# Side-chain changes in a minibinder against an archaeal nucleotidyltransferase domain

The target was an archaeal protein containing a nucleotidyltransferase domain. Its binding site spanned helices, strands and loops, mixing hydrophobic and charged side chains.

Target sequence: MSKRKTSTISIKQMLEEIKTRLVSTFDPKKIILFGSYAWGDPREASDLDLYIIMKSADPPHRRTVKVVDILWDLLEEQDMDILVVTPEELETQLHKGDPFVKEIIERGEILYERDNE

Starting 67-residue minibinder: RSSSSARKFLLELLEEFFYEFEENLPEIFRAFFSDERFGGHPSDSYLYYRIHRFFFRFLRRLIRLLR

Predicted starting complex, target first:
Amino acid sequence: MSKRKTSTISIKQMLEEIKTRLVSTFDPKKIILFGSYAWGDPREASDLDLYIIMKSADPPHRRTVKVVDILWDLLEEQDMDILVVTPEELETQLHKGDPFVKEIIERGEILYERDNE
Amino acid sequence: RSSSSARKFLLELLEEFFYEFEENLPEIFRAFFSDERFGGHPSDSYLYYRIHRFFFRFLRRLIRLLR
Repeated sequence: MSKRKTSTISIKQMLEEIKTRLVSTFDPKKIILFGSYAWGDPREASDLDLYIIMKSADPPHRRTVKVVDILWDLLEEQDMDILVVTPEELETQLHKGDPFVKEIIERGEILYERDNE
Repeated sequence: RSSSSARKFLLELLEEFFYEFEENLPEIFRAFFSDERFGGHPSDSYLYYRIHRFFFRFLRRLIRLLR
């Protein structure tokens, strides 16, 4: 009859769709995949962990709500966690020597980077 | 099956939860991360990520209940 349309799409398809929506909606500077899908064993991974760098006048909670809204149907199918920071916030954390942010930047997989910086 | 109204309601509830979380992070930190597993001081960004991940997993469960 039909495929299992409601169970799962491939991780590659999921990431491409997320990238397409985020880029078209928010014009981010960079999207970074981190955590188990980037530096662990993908076969055992459960969450897609994304770090999005974009300019925004919104406080963090509003950025999160906007992202959840555009990814709503994908969140039904896949655990993910999405952190949205501004370039200024990123620079602040890097200057403080934050080891978590440093690991994301150094070991993460860049899914998208806006040209022309 | 979720509707547009249910989605809107959940997004508003989520906004309230994240807003309260951001305003009360030191208190949540004291209650949630007081055990010995974090013997050193975790970075603020890591703490934020861990709590954020918890809420995202909780959110997904709510979305699926509305299906």

All structures and binding outcomes described here were computed, not measured. Each mutant was compared with the parent sequence, meaning the best design up to that point. Substitutions always refer to the binder, which met the target mainly through two helices.

## The edges and centre of the two-helix interface

Per the model, Arg7Ser with Glu22Leu probably lowered affinity, and the pair was dropped. In binder helix 1, Arg7 had formed a salt bridge with target Asp69 and lain against Trp72, while Glu22 had hydrogen-bonded to target His61. The mutant could not be placed reliably, perhaps because neither replacement could reproduce those polar interactions.

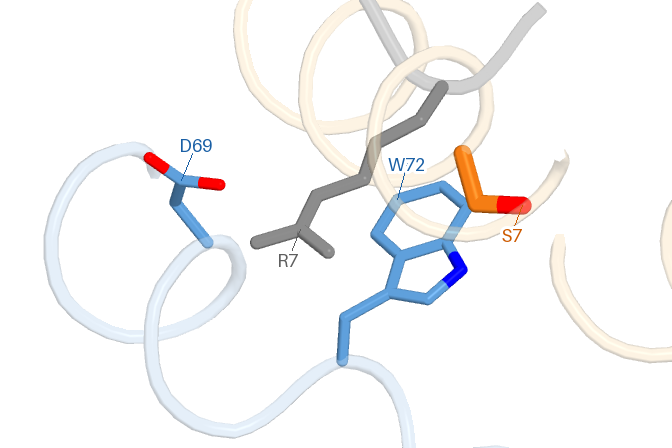
Arg7Ser overlaid on the parent pose near target Asp69 and Trp72, with the old side chain gray, the new one orange and target residues blue. Dashes in these pictures mark polar contacts in a single prediction; some don't hold up in repeat predictions, and the text doesn't count them.

When Tyr19Arg and Arg60His were introduced, predicted affinity rose, and this mutant became the parent sequence. Binder position 19 still contacted target His61. In helix 2, His60 gave up arginine's salt bridge to target Asp79 but hydrogen-bonded to the Leu75 and Met80 backbones, while binder Arg64 took over the bridge. The compact ring may have suited this loop, although neither substitution was tested alone.

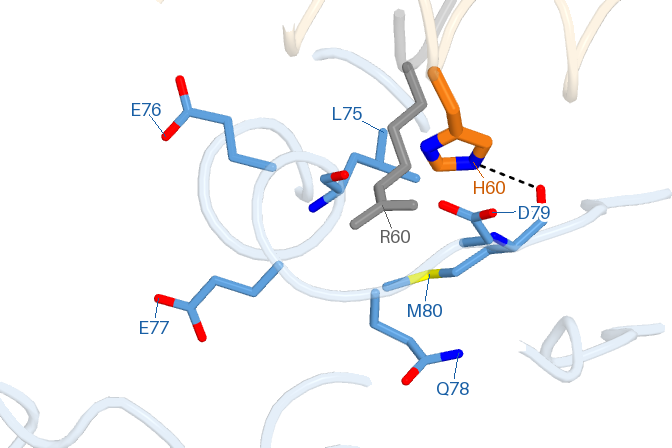
Arg60His beside target residues Leu75 through Met80.

With the parent sequence as the baseline, Leu11Lys plus Phe56Gln sharply lowered predicted affinity and was rejected. Binder Lys11 gained a salt bridge to target Asp69 but lost leucine's contacts with Val68 and Trp72. Binder Gln56 hydrogen-bonded to the target Ile82 backbone but no longer reached Thr64 or Val68. The new polar bonds apparently could not repay the lost hydrophobic packing.

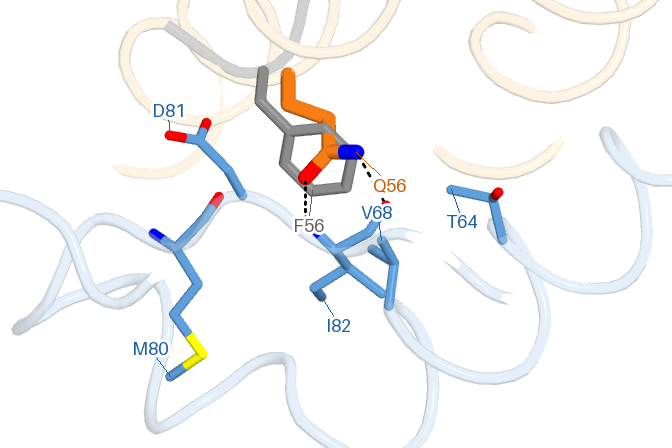
Phe56Gln among target Thr64, Val68, Met80, Asp81 and Ile82.

The Tyr49Met and Phe56Val pair seemed to hurt predicted binding badly and was discarded. In binder helix 2, Tyr49 had rested against target Phe34, Leu83 and Phe100 and hydrogen-bonded to Asp49, while Phe56 had reached from target Val68 to Ile82. No dependable complex emerged. Both replacements were hydrophobic, suggesting that ring size, shape or the tyrosine hydroxyl also mattered.

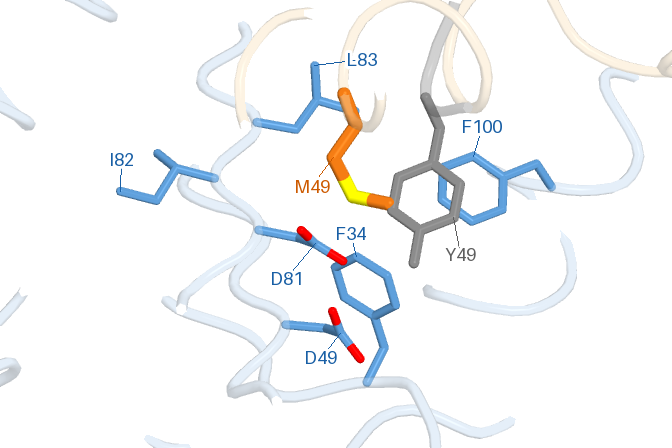
Tyr49Met near target Phe34, Asp49, Asp81, Ile82, Leu83 and Phe100.

According to the structural model, Leu11Tyr with Arg67Lys greatly decreased binding, so the parent sequence stayed. Binder Leu11 had nestled among target Val65, Val68, Asp69 and Trp72, whereas the terminal Arg67 had only grazed target Glu76. The mutant's position was uncertain, but a poor fit of tyrosine in leucine's space was a plausible cause.

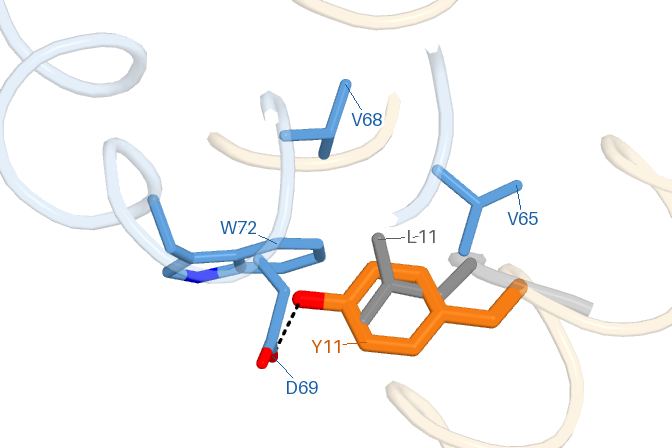
Leu11Tyr beside target Val65, Val68, Asp69 and Trp72.

## Helix 1 and the target surface from His61 to Trp72

Per the model, Phe18Asp with Arg57Lys probably weakened binding severely, and neither was kept. Binder Phe18 had covered target His61 and Thr64, but Asp18 reached only His61. In helix 2, Lys57 preserved the salt bridge to target Asp47 and added another to Asp79. The likelier liability was therefore a short, charged side chain replacing a nonpolar one at position 18.

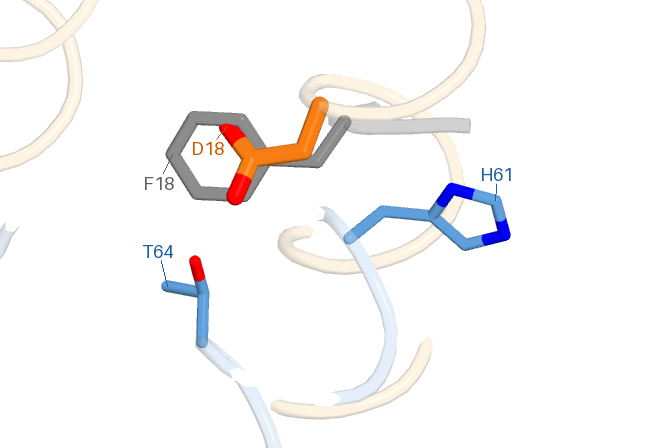
Phe18Asp next to target His61 and Thr64.

When Leu14Tyr and Arg19Glu were put into the binder, predicted affinity fell steeply, and the mutant was set aside. Binder Tyr14 contacted target Val65 instead of Val68, while Glu19 remained against target His61. Binder Phe18 lost target Thr64, and binder Glu22 lost its bond to the His61 backbone. The larger ring may have displaced helix 1, although the charge reversal could also have contributed.

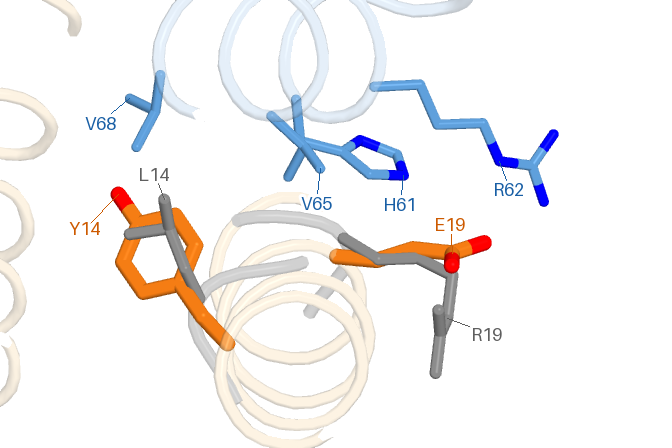
Leu14Tyr and Arg19Glu near target His61, Arg62, Val65 and Val68.

Against the parent sequence, Arg7Met with Phe18Tyr markedly lowered predicted affinity and was not retained. The model found no convincing bound arrangement. Methionine could not reproduce the salt bridge from binder Arg7 to target Asp69, and tyrosine added a hydroxyl to the ring that had faced target His61 and Thr64. Either might have been responsible.

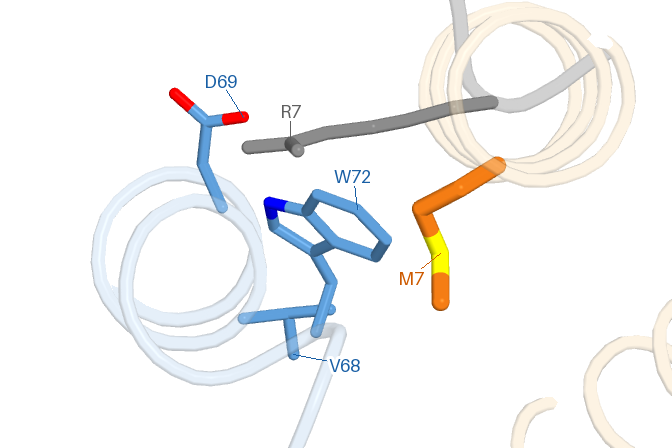
Arg7Met near target Val68, Asp69 and Trp72.

The Arg19Tyr and His60Tyr combination seemed to hurt modelled binding, and the parent sequence was unchanged. Binder Tyr19 restored the starting residue against target His61. In helix 2, Tyr60 kept the hydrogen bond to the target Met80 backbone but lost that to Leu75, which binder Arg64 picked up. Such modest rearrangements did not clearly explain the decline.

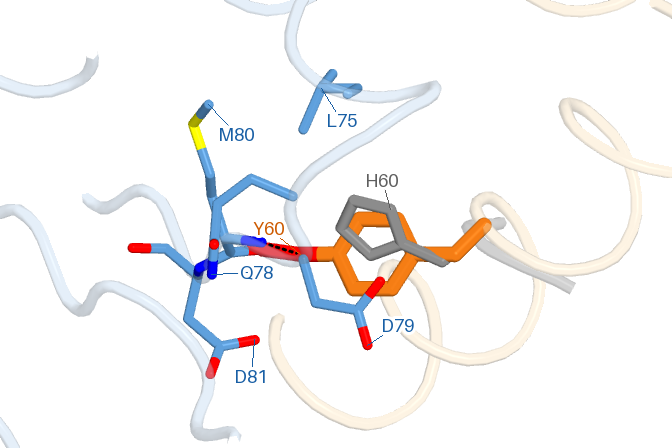
His60Tyr beside target Leu75, Gln78, Asp79, Met80 and Asp81.

According to the structural model, Phe18Leu with Leu25Arg increased binding, and both were carried forward. Binder Leu18 retained phenylalanine's contacts with target His61 and Thr64, while position 25 made no persistent target contact with either side chain. The contacts left the gain unexplained, but taken with the aspartate and tyrosine mutants, it suggested that position 18 suited a fully nonpolar residue.

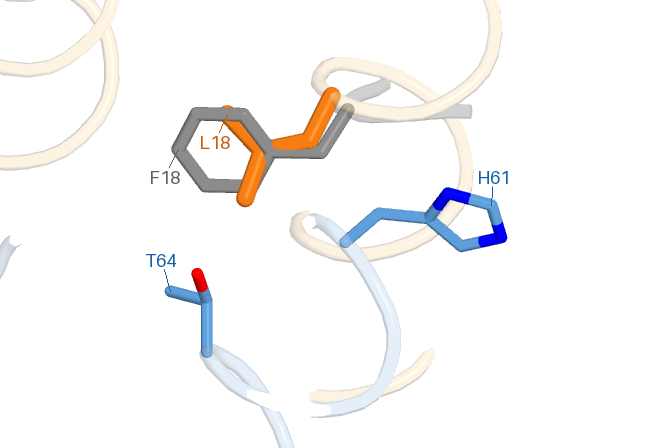
Phe18Leu against target His61 and Thr64.

Per the model, Leu10Arg with Arg19Glu probably reduced affinity drastically, and the pair was rejected. Binder Leu10 had lain against target Trp72, and Arg19 against target His61; the mutant had no trustworthy placement. A charge in place of leucine may have spoiled the tryptophan contact. However, Glu19 had now appeared in two poor mutants, so it also remained suspect.

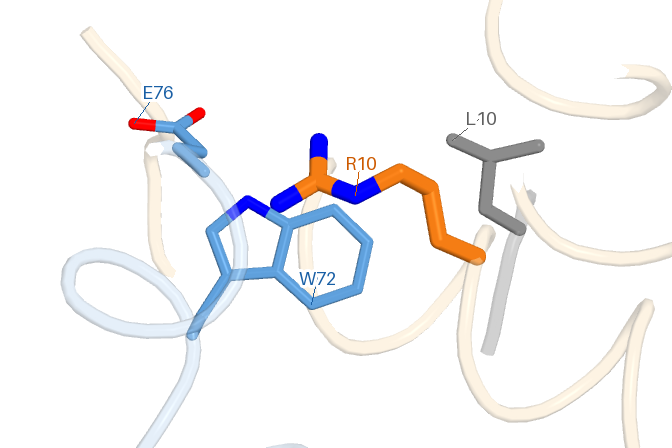
Leu10Arg overlaid on the parent pose near target Trp72 and Glu76.

## The start of helix 2 and the binder loops

When Ser2Tyr and Ser45Asn were introduced, predicted affinity fell, and neither was adopted. Near the binder's N-terminus, Tyr2 lost serine's faint contact with target Glu76. At the start of helix 2, Asn45 still hydrogen-bonded to target Gln93 and Asp98, but its backbone no longer bonded to Asp98. The larger side chain may have hindered close approach to this loop.

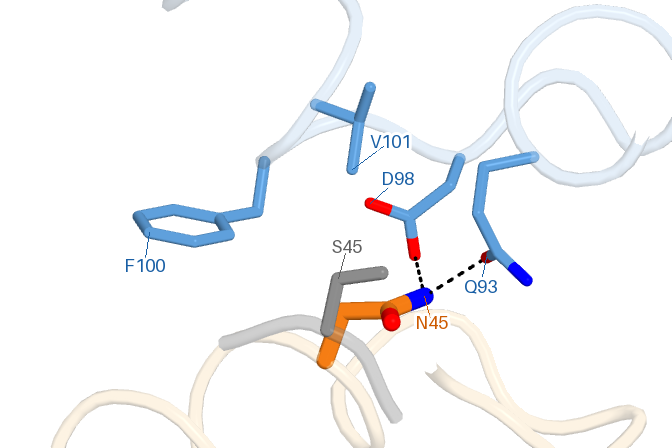
Ser45Asn near target Gln93, Asp98, Phe100 and Val101.

Relative to the parent sequence, Arg37Lys plus Tyr48Leu lowered predicted affinity and was dropped. In the binder's connecting loop, Lys37 preserved the salt bridge to target Glu103. In helix 2, Leu48 only brushed target Leu83, which tyrosine had contacted firmly. The shorter reach of leucine offered the simplest explanation.

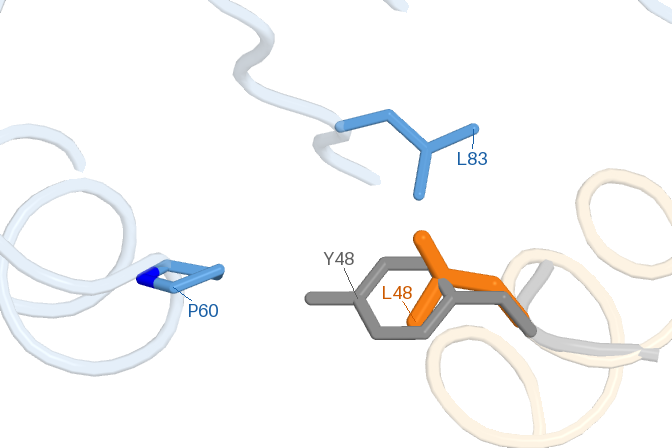
Tyr48Leu near target Pro60 and Leu83.

The Ser2Val and Ser45Gly pair seemed to help predicted binding and gave the new parent sequence. Binder Val2 settled against target Glu76 and hydrogen-bonded to it through its backbone. Binder Gly45 gave up the side-chain bonds to target Gln93 and Asp98 but kept the backbone bond to Asp98 that asparagine had lost. That bond may have mattered more than the side-chain ones, although the gain could equally have come from Val2.

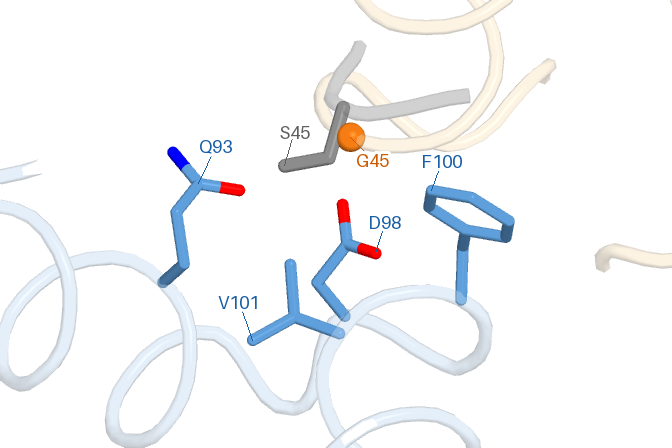
Ser45Gly near target Gln93, Asp98, Phe100 and Val101.

## The N-terminal end of helix 1

According to the structural model, Arg1Pro with Arg7Lys left binding essentially unaffected, so the parent sequence was retained. Binder position 1 was marginal to the interface with either residue. Binder Lys7 lost the hydrogen bond to the target Asp69 backbone but kept the Asp69 salt bridge and the Trp72 contact, consistent with one long, positive side chain substituting for another.

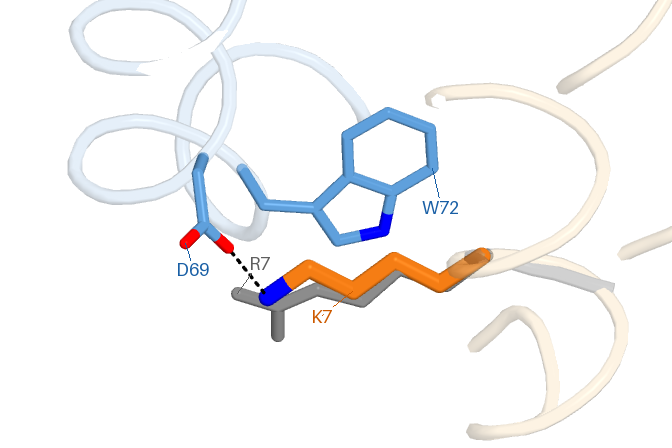
Arg7Lys beside target Asp69 and Trp72.

Per the model, Arg7Lys with Phe17Leu probably did not alter affinity, and it was not carried forward. Binder Lys7 here reproduced all of arginine's interactions with target Asp69 and Trp72, while neither residue at binder position 17 engaged the target consistently. Set against the serine and methionine mutants, this suggested that positive charge mattered at position 7.

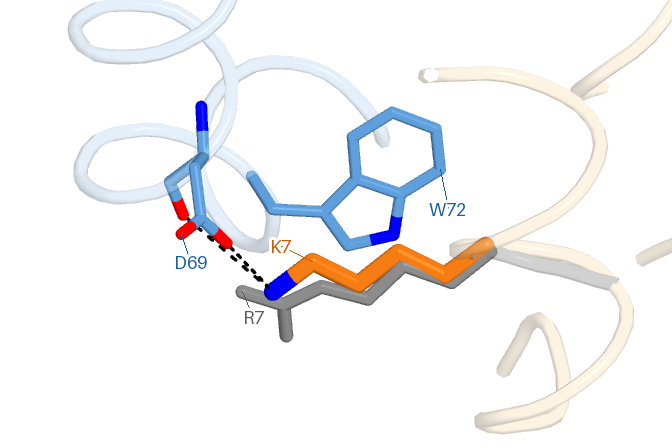
Arg7Lys, from the mutant carrying Phe17Leu, with target Asp69 and Trp72.

## The interface as a whole

The best design carried Ser2Val, Phe18Leu, Tyr19Arg, Leu25Arg, Ser45Gly and Arg60His. It was predicted to bind far better than the starting design, with a confidently modelled interface.

Final sequence: RVSSSARKFLLELLEEFLREFEENRPEIFRAFFSDERFGGHPSDGYLYYRIHRFFFRFLHRLIRLLR

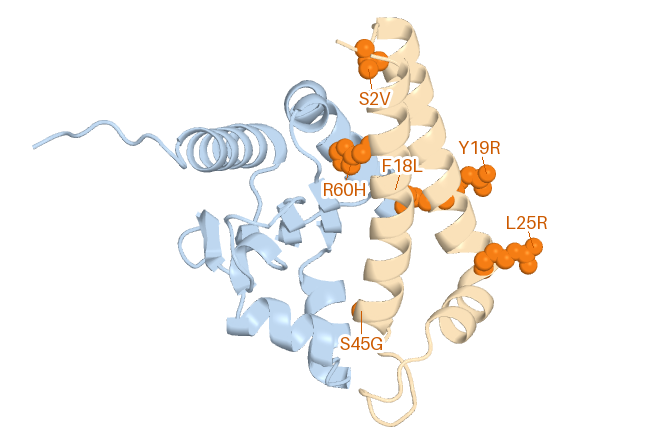
The final complex, with the target pale blue, the binder pale orange and side chains that differ from the start as orange spheres.

Because substitutions were paired, preferences at single positions remained inferences. The predictions favored a hydrophobic centre: binder leucines at 10, 11, 14 and 18 along the target helix bearing Thr64, Val65, Val68 and Trp72, together with binder aromatics in helix 2. Of these, Tyr48 met target Leu83, Tyr49 met target Phe34, Asp49 and Phe100, and Phe56 spanned target Val68 and Ile82.

Around that centre, the predictions favored arginine or lysine at binder position 7 for target Asp69, and histidine at 60 for the target loop around Asp79. The best design also placed Arg19 and Glu22 at target His61, Gly45 at target Asp98, and Val2 at target Glu76. The modelled outcomes argued against charges or tyrosines in the leucine row, smaller replacements for the helix 2 aromatics, and glutamate at 19. They also disfavored trading hydrophobic packing for an extra salt bridge or hydrogen bond.